Tuning an antibody against a Paenibacillus sigma factor

The target was an RNA polymerase sigma-70 factor of the ECF subfamily from Paenibacillus, and the sequence used may represent just one domain of it. The site was a mostly helical surface that mixed hydrophobic and charged side chains and took in some neighbouring loop residues. The binder was an antibody Fv, made of heavy and light variable domains.

Target sequence: MKRQTTEENLELQAFMKQQSPMTRLLIQLKYVEGYTIEEITEMTEMPLNTIKAKIDNTIKLFKQNRRGIM

Starting binder: VH: DVQLQESGPGLVKPSQSLSLTCSVTGYSITSGYFWSWIRQFPGNKLEWMGYISYSGRTLFNPSLKSRFSITRDTSKNQFFLKLNSVTTEDTATYYCTRVVLEIIYFDFWGQGTSVTVSS VL: DIQLTQTTSSLSASLGDRVTISCRASQDYSNNINWYQQKPDGTVKLLIYYASNLHSGVPSRFTASGSGRDYSLAISNLEQEDIATYFCQQGYILPWTFGGGTKLEIK

Co-folded model of the target and the binder:
Amino acid sequence: MKRQTTEENLELQAFMKQQSPMTRLLIQLKYVEGYTIEEITEMTEMPLNTIKAKIDNTIKLFKQNRRGIM
Amino acid sequence: DVQLQESGPGLVKPSQSLSLTCSVTGYSITSGYFWSWIRQFPGNKLEWMGYISYSGRTLFNPSLKSRFSITRDTSKNQFFLKLNSVTTEDTATYYCTRVVLEIIYFDFWGQGTSVTVSS
Amino acid sequence: DIQLTQTTSSLSASLGDRVTISCRASQDYSNNINWYQQKPDGTVKLLIYYASNLHSGVPSRFTASGSGRDYSLAISNLEQEDIATYFCQQGYILPWTFGGGTKLEIK
Repeated sequence: MKRQTTEENLELQAFMKQQSPMTRLLIQLKYVEGYTIEEITEMTEMPLNTIKAKIDNTIKLFKQNRRGIM
Repeated sequence: DVQLQESGPGLVKPSQSLSLTCSVTGYSITSGYFWSWIRQFPGNKLEWMGYISYSGRTLFNPSLKSRFSITRDTSKNQFFLKLNSVTTEDTATYYCTRVVLEIIYFDFWGQGTSVTVSS
Repeated sequence: DIQLTQTTSSLSASLGDRVTISCRASQDYSNNINWYQQKPDGTVKLLIYYASNLHSGVPSRFTASGSGRDYSLAISNLEQEDIATYFCQQGYILPWTFGGGTKLEIK
């Protein structure tokens, strides 16, 4: 079995340390704990559109970093 | 100015429920921040349990889900911990705290209340 | 795994000394490390937030530094009131966790 999951996990960890504490919390709540954006806005008291923007931008940047190998 | 004070029983029997109260003075728990419970086991280990936000929403330590609830009474400026079906492993000093979530630290703590779970 | 290690569990020093308490993280926590003082009577106060920021009302003889996985709290000109256990805490990833503490005694 390929060890890509370990390498991807290390890449995710390195990328996440560049994010603000709040952004890291939002990503963890959404993708690790499985909360909806509506639940996260209530849990964190952050506006829903702000959460969507932070999560969407973070995911976009993460995908760009992985695809930016040229 | 902001003060937190825990209260509740010091002794609880196994399988019963543990109920603790945090009374807050100097700041309204509905005006901001996140209001949290932390416990300290014998041997000094500290464990964050969860919080209730100023609008009444909760976030729990994912390792501890389903065993407790955090609620509040805004008219008394109090929030509560209820831990169900306790065992001796729940013996600890319980602290209530205020969380600054933007950077994630606990800026004010209560004095702590010792709880022993014993037959 | 999400761990903070304070390898020194107990430390003895003299009044007026400078001591350093270490906290090693299991991974790079990007300075999201806080420090707390627990007095012998059990009371707890925040000392330092986000690696190096002094909390309001904390004496300037407390300083802290670090980056990556290695963080430290320094206390200069030790006073009797500094007898306490000191904890680091990470706010980087859920669950937020604490180090095991370093008990400071003055001899």

Every structure here was computed, and every verdict on binding came from assessing those predicted interfaces rather than from a measurement. Binder residues carry H: or L: for the heavy or light chain, target residues have no prefix, and numbering runs sequentially along each chain instead of following an antibody scheme.

In the starting model, the heavy chain's CDR-H2 loop gathered around the target's Glu42, Met43 and Glu45, while CDR-H3 reached Met22, Leu25 and Thr44. The light chain covered Lys17, Pro21, Arg24, Leu25 and Gln28. In each round, a script altered the best design so far, called the parent.

Round 1. H:I104P was evaluated, and this binder was predicted to bind more strongly than the parent. H:Ile104, in CDR-H3, had only grazed Pro21, and the proline made no consistent contact with the target, so the contacts did not explain the gain. Proline restricts the backbone and may have steadied the loop in a useful shape. The change was carried forward.

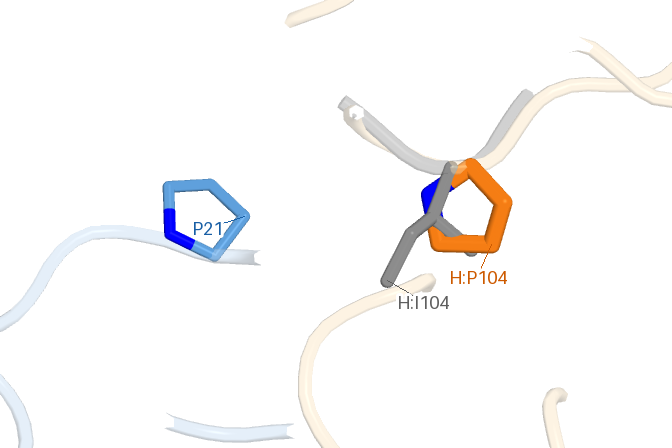
H:I104P near Pro21, with the old side chain in gray, the new one in orange and the target's residues in blue. Dashes in these pictures mark polar contacts in a single prediction; the text follows the consensus of the predictions, so the two can differ.

Round 2. With L:Y92I in place, predicted binding was far weaker than for the parent. L:Tyr92, in CDR-L3, had rested against Arg24, which the isoleucine scarcely reached. L:Tyr29 picked up contacts with Leu12, Gln13 and Lys17, but hydrogen bonds from L:Ser30 to Lys17 and from H:Ser55 to Glu45 disappeared, as did the packing of L:Trp96 on Leu25. A flat ring probably suited the arginine better than a branched aliphatic group did. The tyrosine stayed.

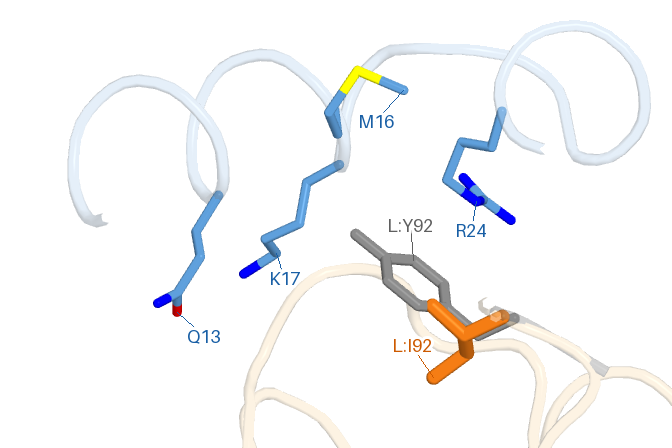
L:Y92I with the target's Gln13, Met16, Lys17 and Arg24.

Round 3. The H:R57H variant showed improved binding in the prediction. H:Arg57, in CDR-H2, had both leaned on Glu42 and formed a salt bridge with it. Histidine kept the packing without the bridge, and elsewhere L:Ser30 settled against Lys17. Exposed salt bridges often contribute little because water competes for both charges, so a compact ring may have served better than a long, flexible arginine. This variant became the parent.

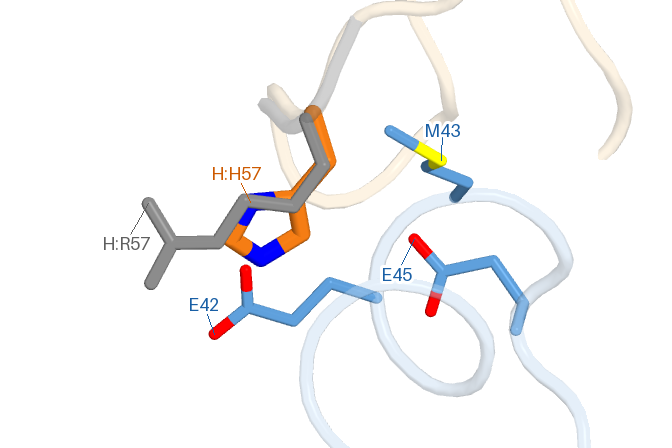
H:R57H beside the target's Glu42, Met43 and Glu45.

Round 4. Bearing L:L94A, the binder was predicted to hold the target far less strongly. L:Leu94, in CDR-L3, had nestled against Leu25 and Gln28, with its backbone hydrogen-bonded to Gln28. The alanine variant could not be placed on the target with confidence, so its contacts were unknown. A methyl group was probably too small to cover this partly hydrophobic patch, and the change was dropped.

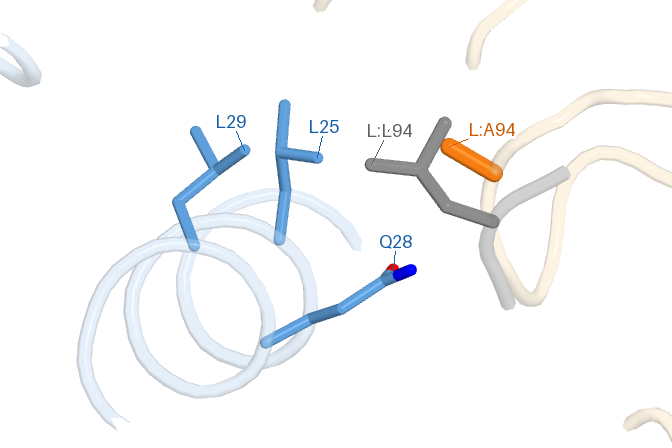
L:L94A with the target's Leu25, Gln28 and Leu29.

Round 5. L:L94K rendered the binder much less sticky toward the target in the model. Again, no reliable bound arrangement emerged. Lysine had the length that alanine lacked, but it would have brought a charge to the spot where leucine met Leu25. Together, these results suggested that the position needed both bulk and nonpolar character. The leucine was retained.

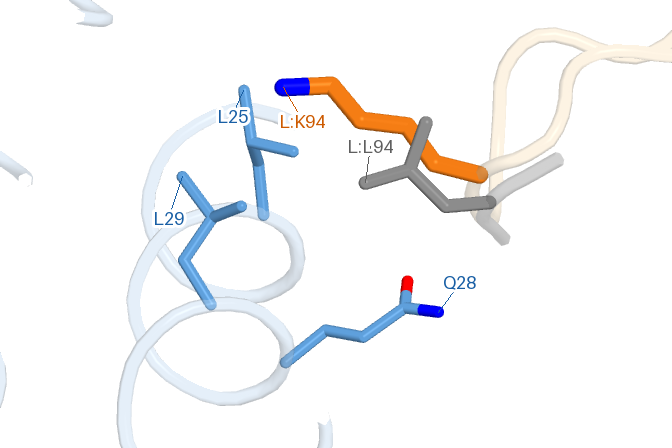
L:L94K laid onto the earlier design's pose, with the target's Leu25, Gln28 and Leu29.

Round 6. Engineered into the parent together, H:F34G and H:I103L greatly loosened predicted binding. H:Phe34, in CDR-H1, had lain against Thr44 and Glu45, whereas H:Ile103, in CDR-H3, had only brushed Pro21. The variant's placement was too uncertain to interpret. Removing an entire ring looked more disruptive than exchanging similar hydrophobic residues, but this round could not separate the effects. Neither change was kept.

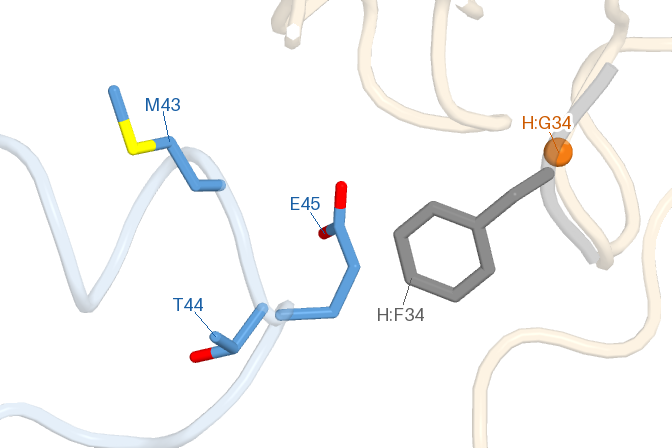
H:F34G with the target's Met43, Thr44 and Glu45.

Round 7. H:S55N was evaluated, and this binder was predicted to bind about as strongly as the parent. H:Ser55, in CDR-H2, had hydrogen-bonded to Glu45 through both its backbone and its side chain. Asparagine lost the backbone interaction but still bonded to Glu45 and pressed against it, while H:His57 gained hydrogen bonds to Glu45 and the backbone of Glu42. The gains and losses seemed to balance, and the parent stood.

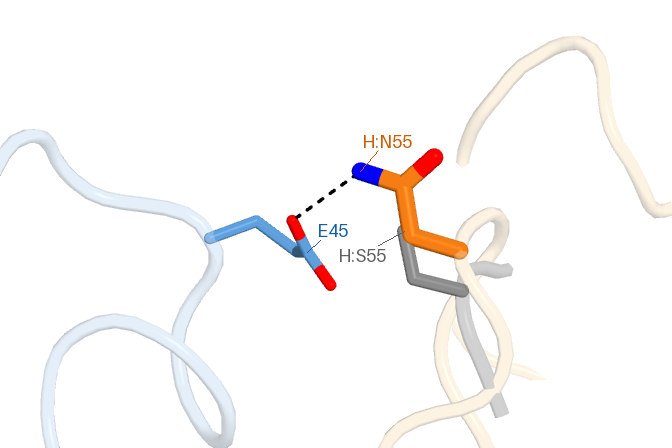
H:S55N next to the target's Glu45.

Round 8. With H:F34H in place, computed binding was about the same as for the parent. Histidine preserved the phenylalanine's contact with Glu45 but not the one with Thr44. A smaller, more polar ring was apparently enough beside the glutamate. It offered no clear advantage, so phenylalanine remained.

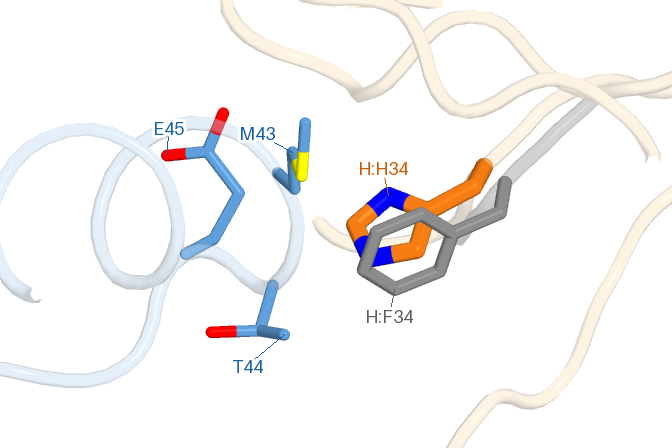
H:F34H with the target's Met43, Thr44 and Glu45.

Round 9. The variant combining H:S55G and H:V99L showed improved predicted binding. Glycine gave up the serine's side-chain hydrogen bond to Glu45 but kept the backbone one, and H:His57 gained bonds to Glu45 and the backbone of Glu42. Those histidine bonds had also appeared in round 7 without a net benefit. H:Val99, in CDR-H3, had no lasting target contact, nor did the leucine replacing it. Glycine may have eased the shape of CDR-H2, or leucine may have supported CDR-H3, but neither could be credited alone. Both were carried forward.

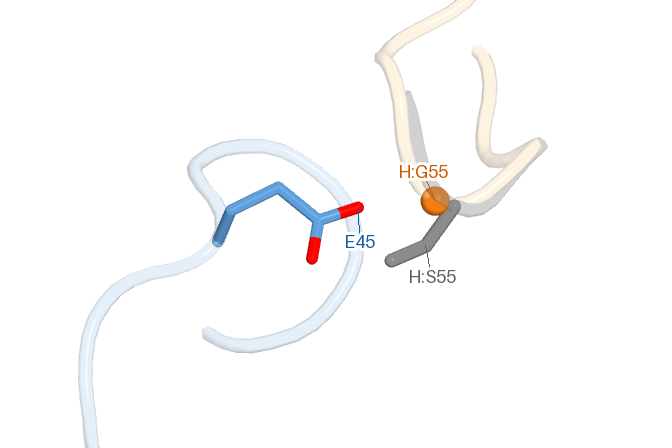
H:S55G next to the target's Glu45.

Round 10. Bearing H:E102P, the binder was expected to bind the target less strongly. The proline touched Met22 just as H:Glu102 had, but its surroundings changed. H:Ile103 gained contact with Pro21, while H:Leu101 lost Met22 and Thr44, and L:Trp96 lost Leu25. At this point in CDR-H3, proline's constraint probably bent the loop away from its better hydrophobic fit. The change was discarded.

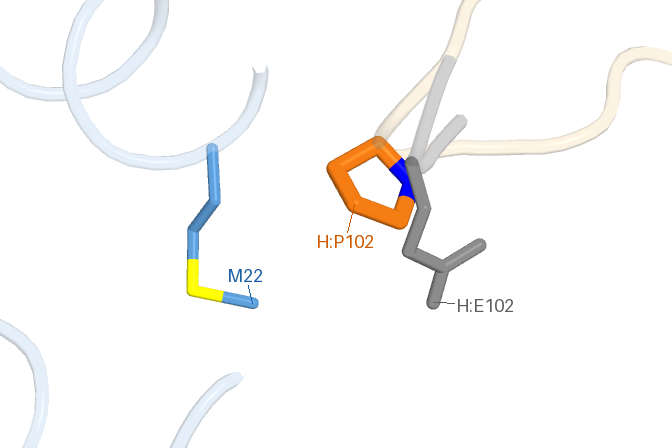
H:E102P beside the target's Met22.

Round 11. H:E102Q left the binder no more or less sticky toward the target in the prediction. Glutamine lay against Met22 as glutamate had, with no contacts gained or lost elsewhere. The negative charge therefore seemed dispensable, which supported the idea that proline's problem had been its shape. The parent kept its glutamate.

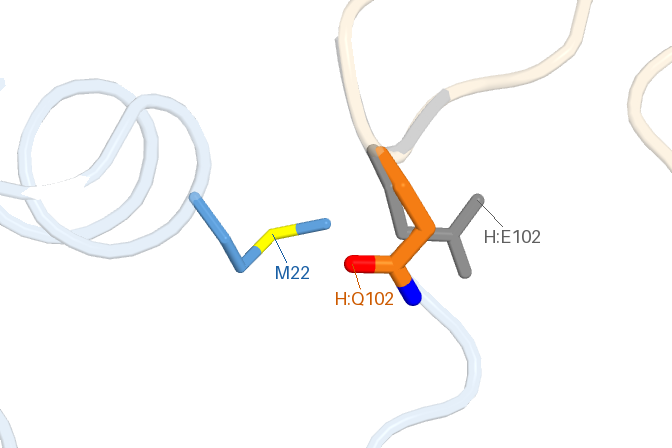
H:E102Q beside the target's Met22.

Round 12. Introduced into the parent together, H:G55A and H:L101M loosened modelled binding. Alanine lost the glycine's backbone hydrogen bond and made only glancing contact with Glu45. H:Leu101 had sat against Met22, Leu25 and Thr44, but methionine merely skimmed Met22, Leu25 and Met43, and L:Trp96 lost its contact with Leu25. Both the polar and the hydrophobic contacts had thinned, so either change could have been responsible. Neither was adopted.

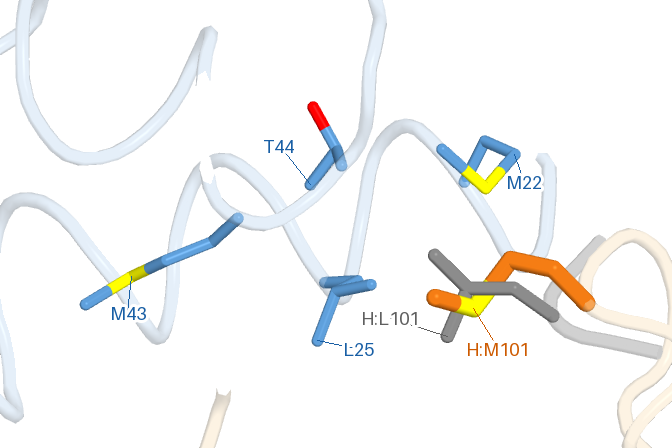
H:L101M among the target's Met22, Leu25, Met43 and Thr44.

Round 13. H:Y51F and L:L94I were evaluated together, and this binder was predicted to bind about as strongly as the parent. Without the hydroxyl of H:Tyr51, the CDR-H2 ring lost its hydrogen bond to the Met43 backbone and only just reached that residue. L:Ile94 reproduced the leucine's packing on Leu25 and Gln28 and its backbone bond to Gln28, although L:Trp96 slipped off Leu25. Isoleucine's tolerance fitted the need for nonpolar bulk inferred from alanine and lysine, though the paired changes could have offset each other. The parent was unchanged.

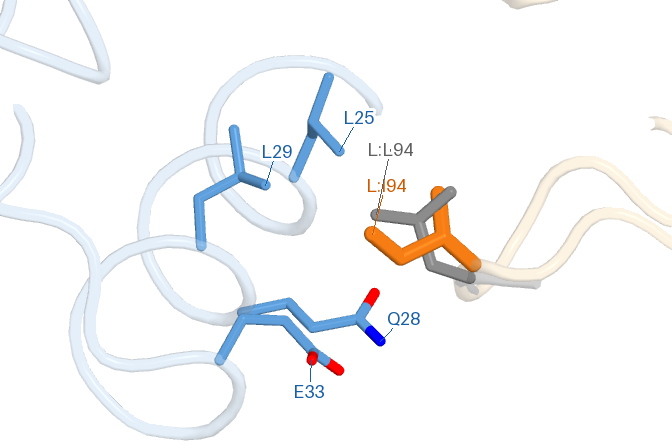
L:L94I with the target's Leu25, Gln28, Leu29 and Glu33.

Round 14. With L:Y92H in place, predicted binding was about level with the parent's. Histidine lost the tyrosine's hydrogen bond to the Lys17 backbone, but it still lay against Lys17 and Arg24 and added backbone and side-chain hydrogen bonds to Arg24. Set beside the isoleucine result, this suggested that a flat ring with a polar group mattered more than tyrosine itself. The change was not carried forward.

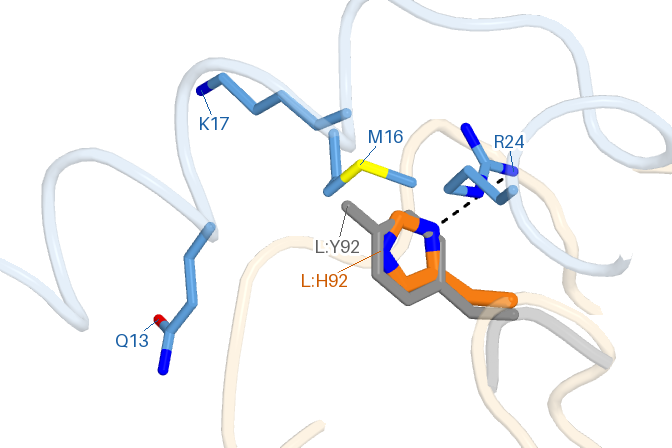
L:Y92H with the target's Gln13, Met16, Lys17 and Arg24.

Round 15. The L:Y50Q variant showed essentially unchanged binding in the model. L:Tyr50, in CDR-L2, had rested on Pro21, which glutamine only brushed. L:Tyr92 gained a backbone hydrogen bond to Arg24, while L:Leu94 lost its packing on Gln28. Aromatic rings often pair well with proline, but this contact appeared replaceable. The parent was kept.

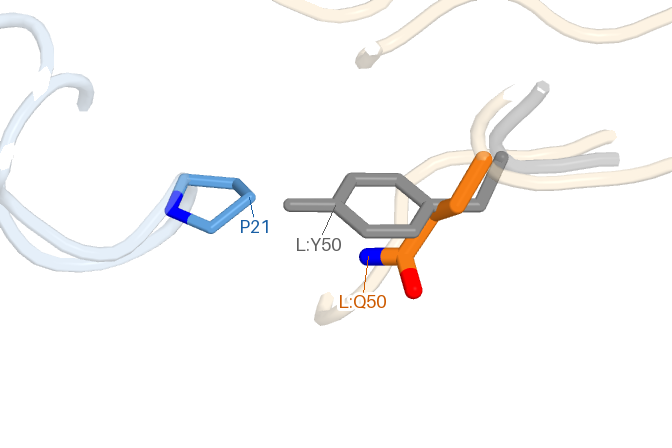
L:Y50Q near the target's Pro21.

The best design overall came from round 9 and carried H:S55G, H:R57H, H:V99L and H:I104P. It was predicted to bind far more strongly than the starting antibody, with a confidently modelled interface.

Final binder: VH: DVQLQESGPGLVKPSQSLSLTCSVTGYSITSGYFWSWIRQFPGNKLEWMGYISYGGHTLFNPSLKSRFSITRDTSKNQFFLKLNSVTTEDTATYYCTRLVLEIPYFDFWGQGTSVTVSS VL: DIQLTQTTSSLSASLGDRVTISCRASQDYSNNINWYQQKPDGTVKLLIYYASNLHSGVPSRFTASGSGRDYSLAISNLEQEDIATYFCQQGYILPWTFGGGTKLEIK

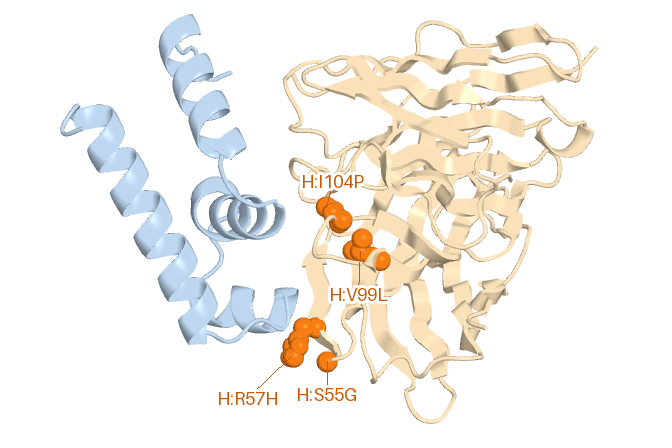
The whole final complex, with the target in pale blue, the binder in pale orange and the side chains that differ from the start as orange spheres.

On the light chain, the predictions favored a bulky aliphatic residue at L:94, against Leu25 and Gln28, and a polar ring such as tyrosine or histidine at L:92, against Lys17 and Arg24. L:Trp96 on Leu25 and the salt bridge from L:Asp28 to Lys17 completed that side, though neither residue was varied.

On the heavy chain, they favored histidine over arginine at H:57 and backbone or side-chain hydrogen bonding from H:55 to Glu45, with a ring at H:34 alongside. In CDR-H3, the best model had H:Leu101 against Met22, Leu25 and Thr44, and proline at H:104. Glycine at H:55 and leucine at H:99 were supported only as a pair.

The predictions argued against alanine or lysine at L:94, isoleucine at L:92 and proline at H:102, and against the pairs H:F34G with H:I103L and H:G55A with H:L101M. Overall, they favored close hydrophobic cover around Leu25, flanked by rings and hydrogen-bonding groups at the target's charged residues.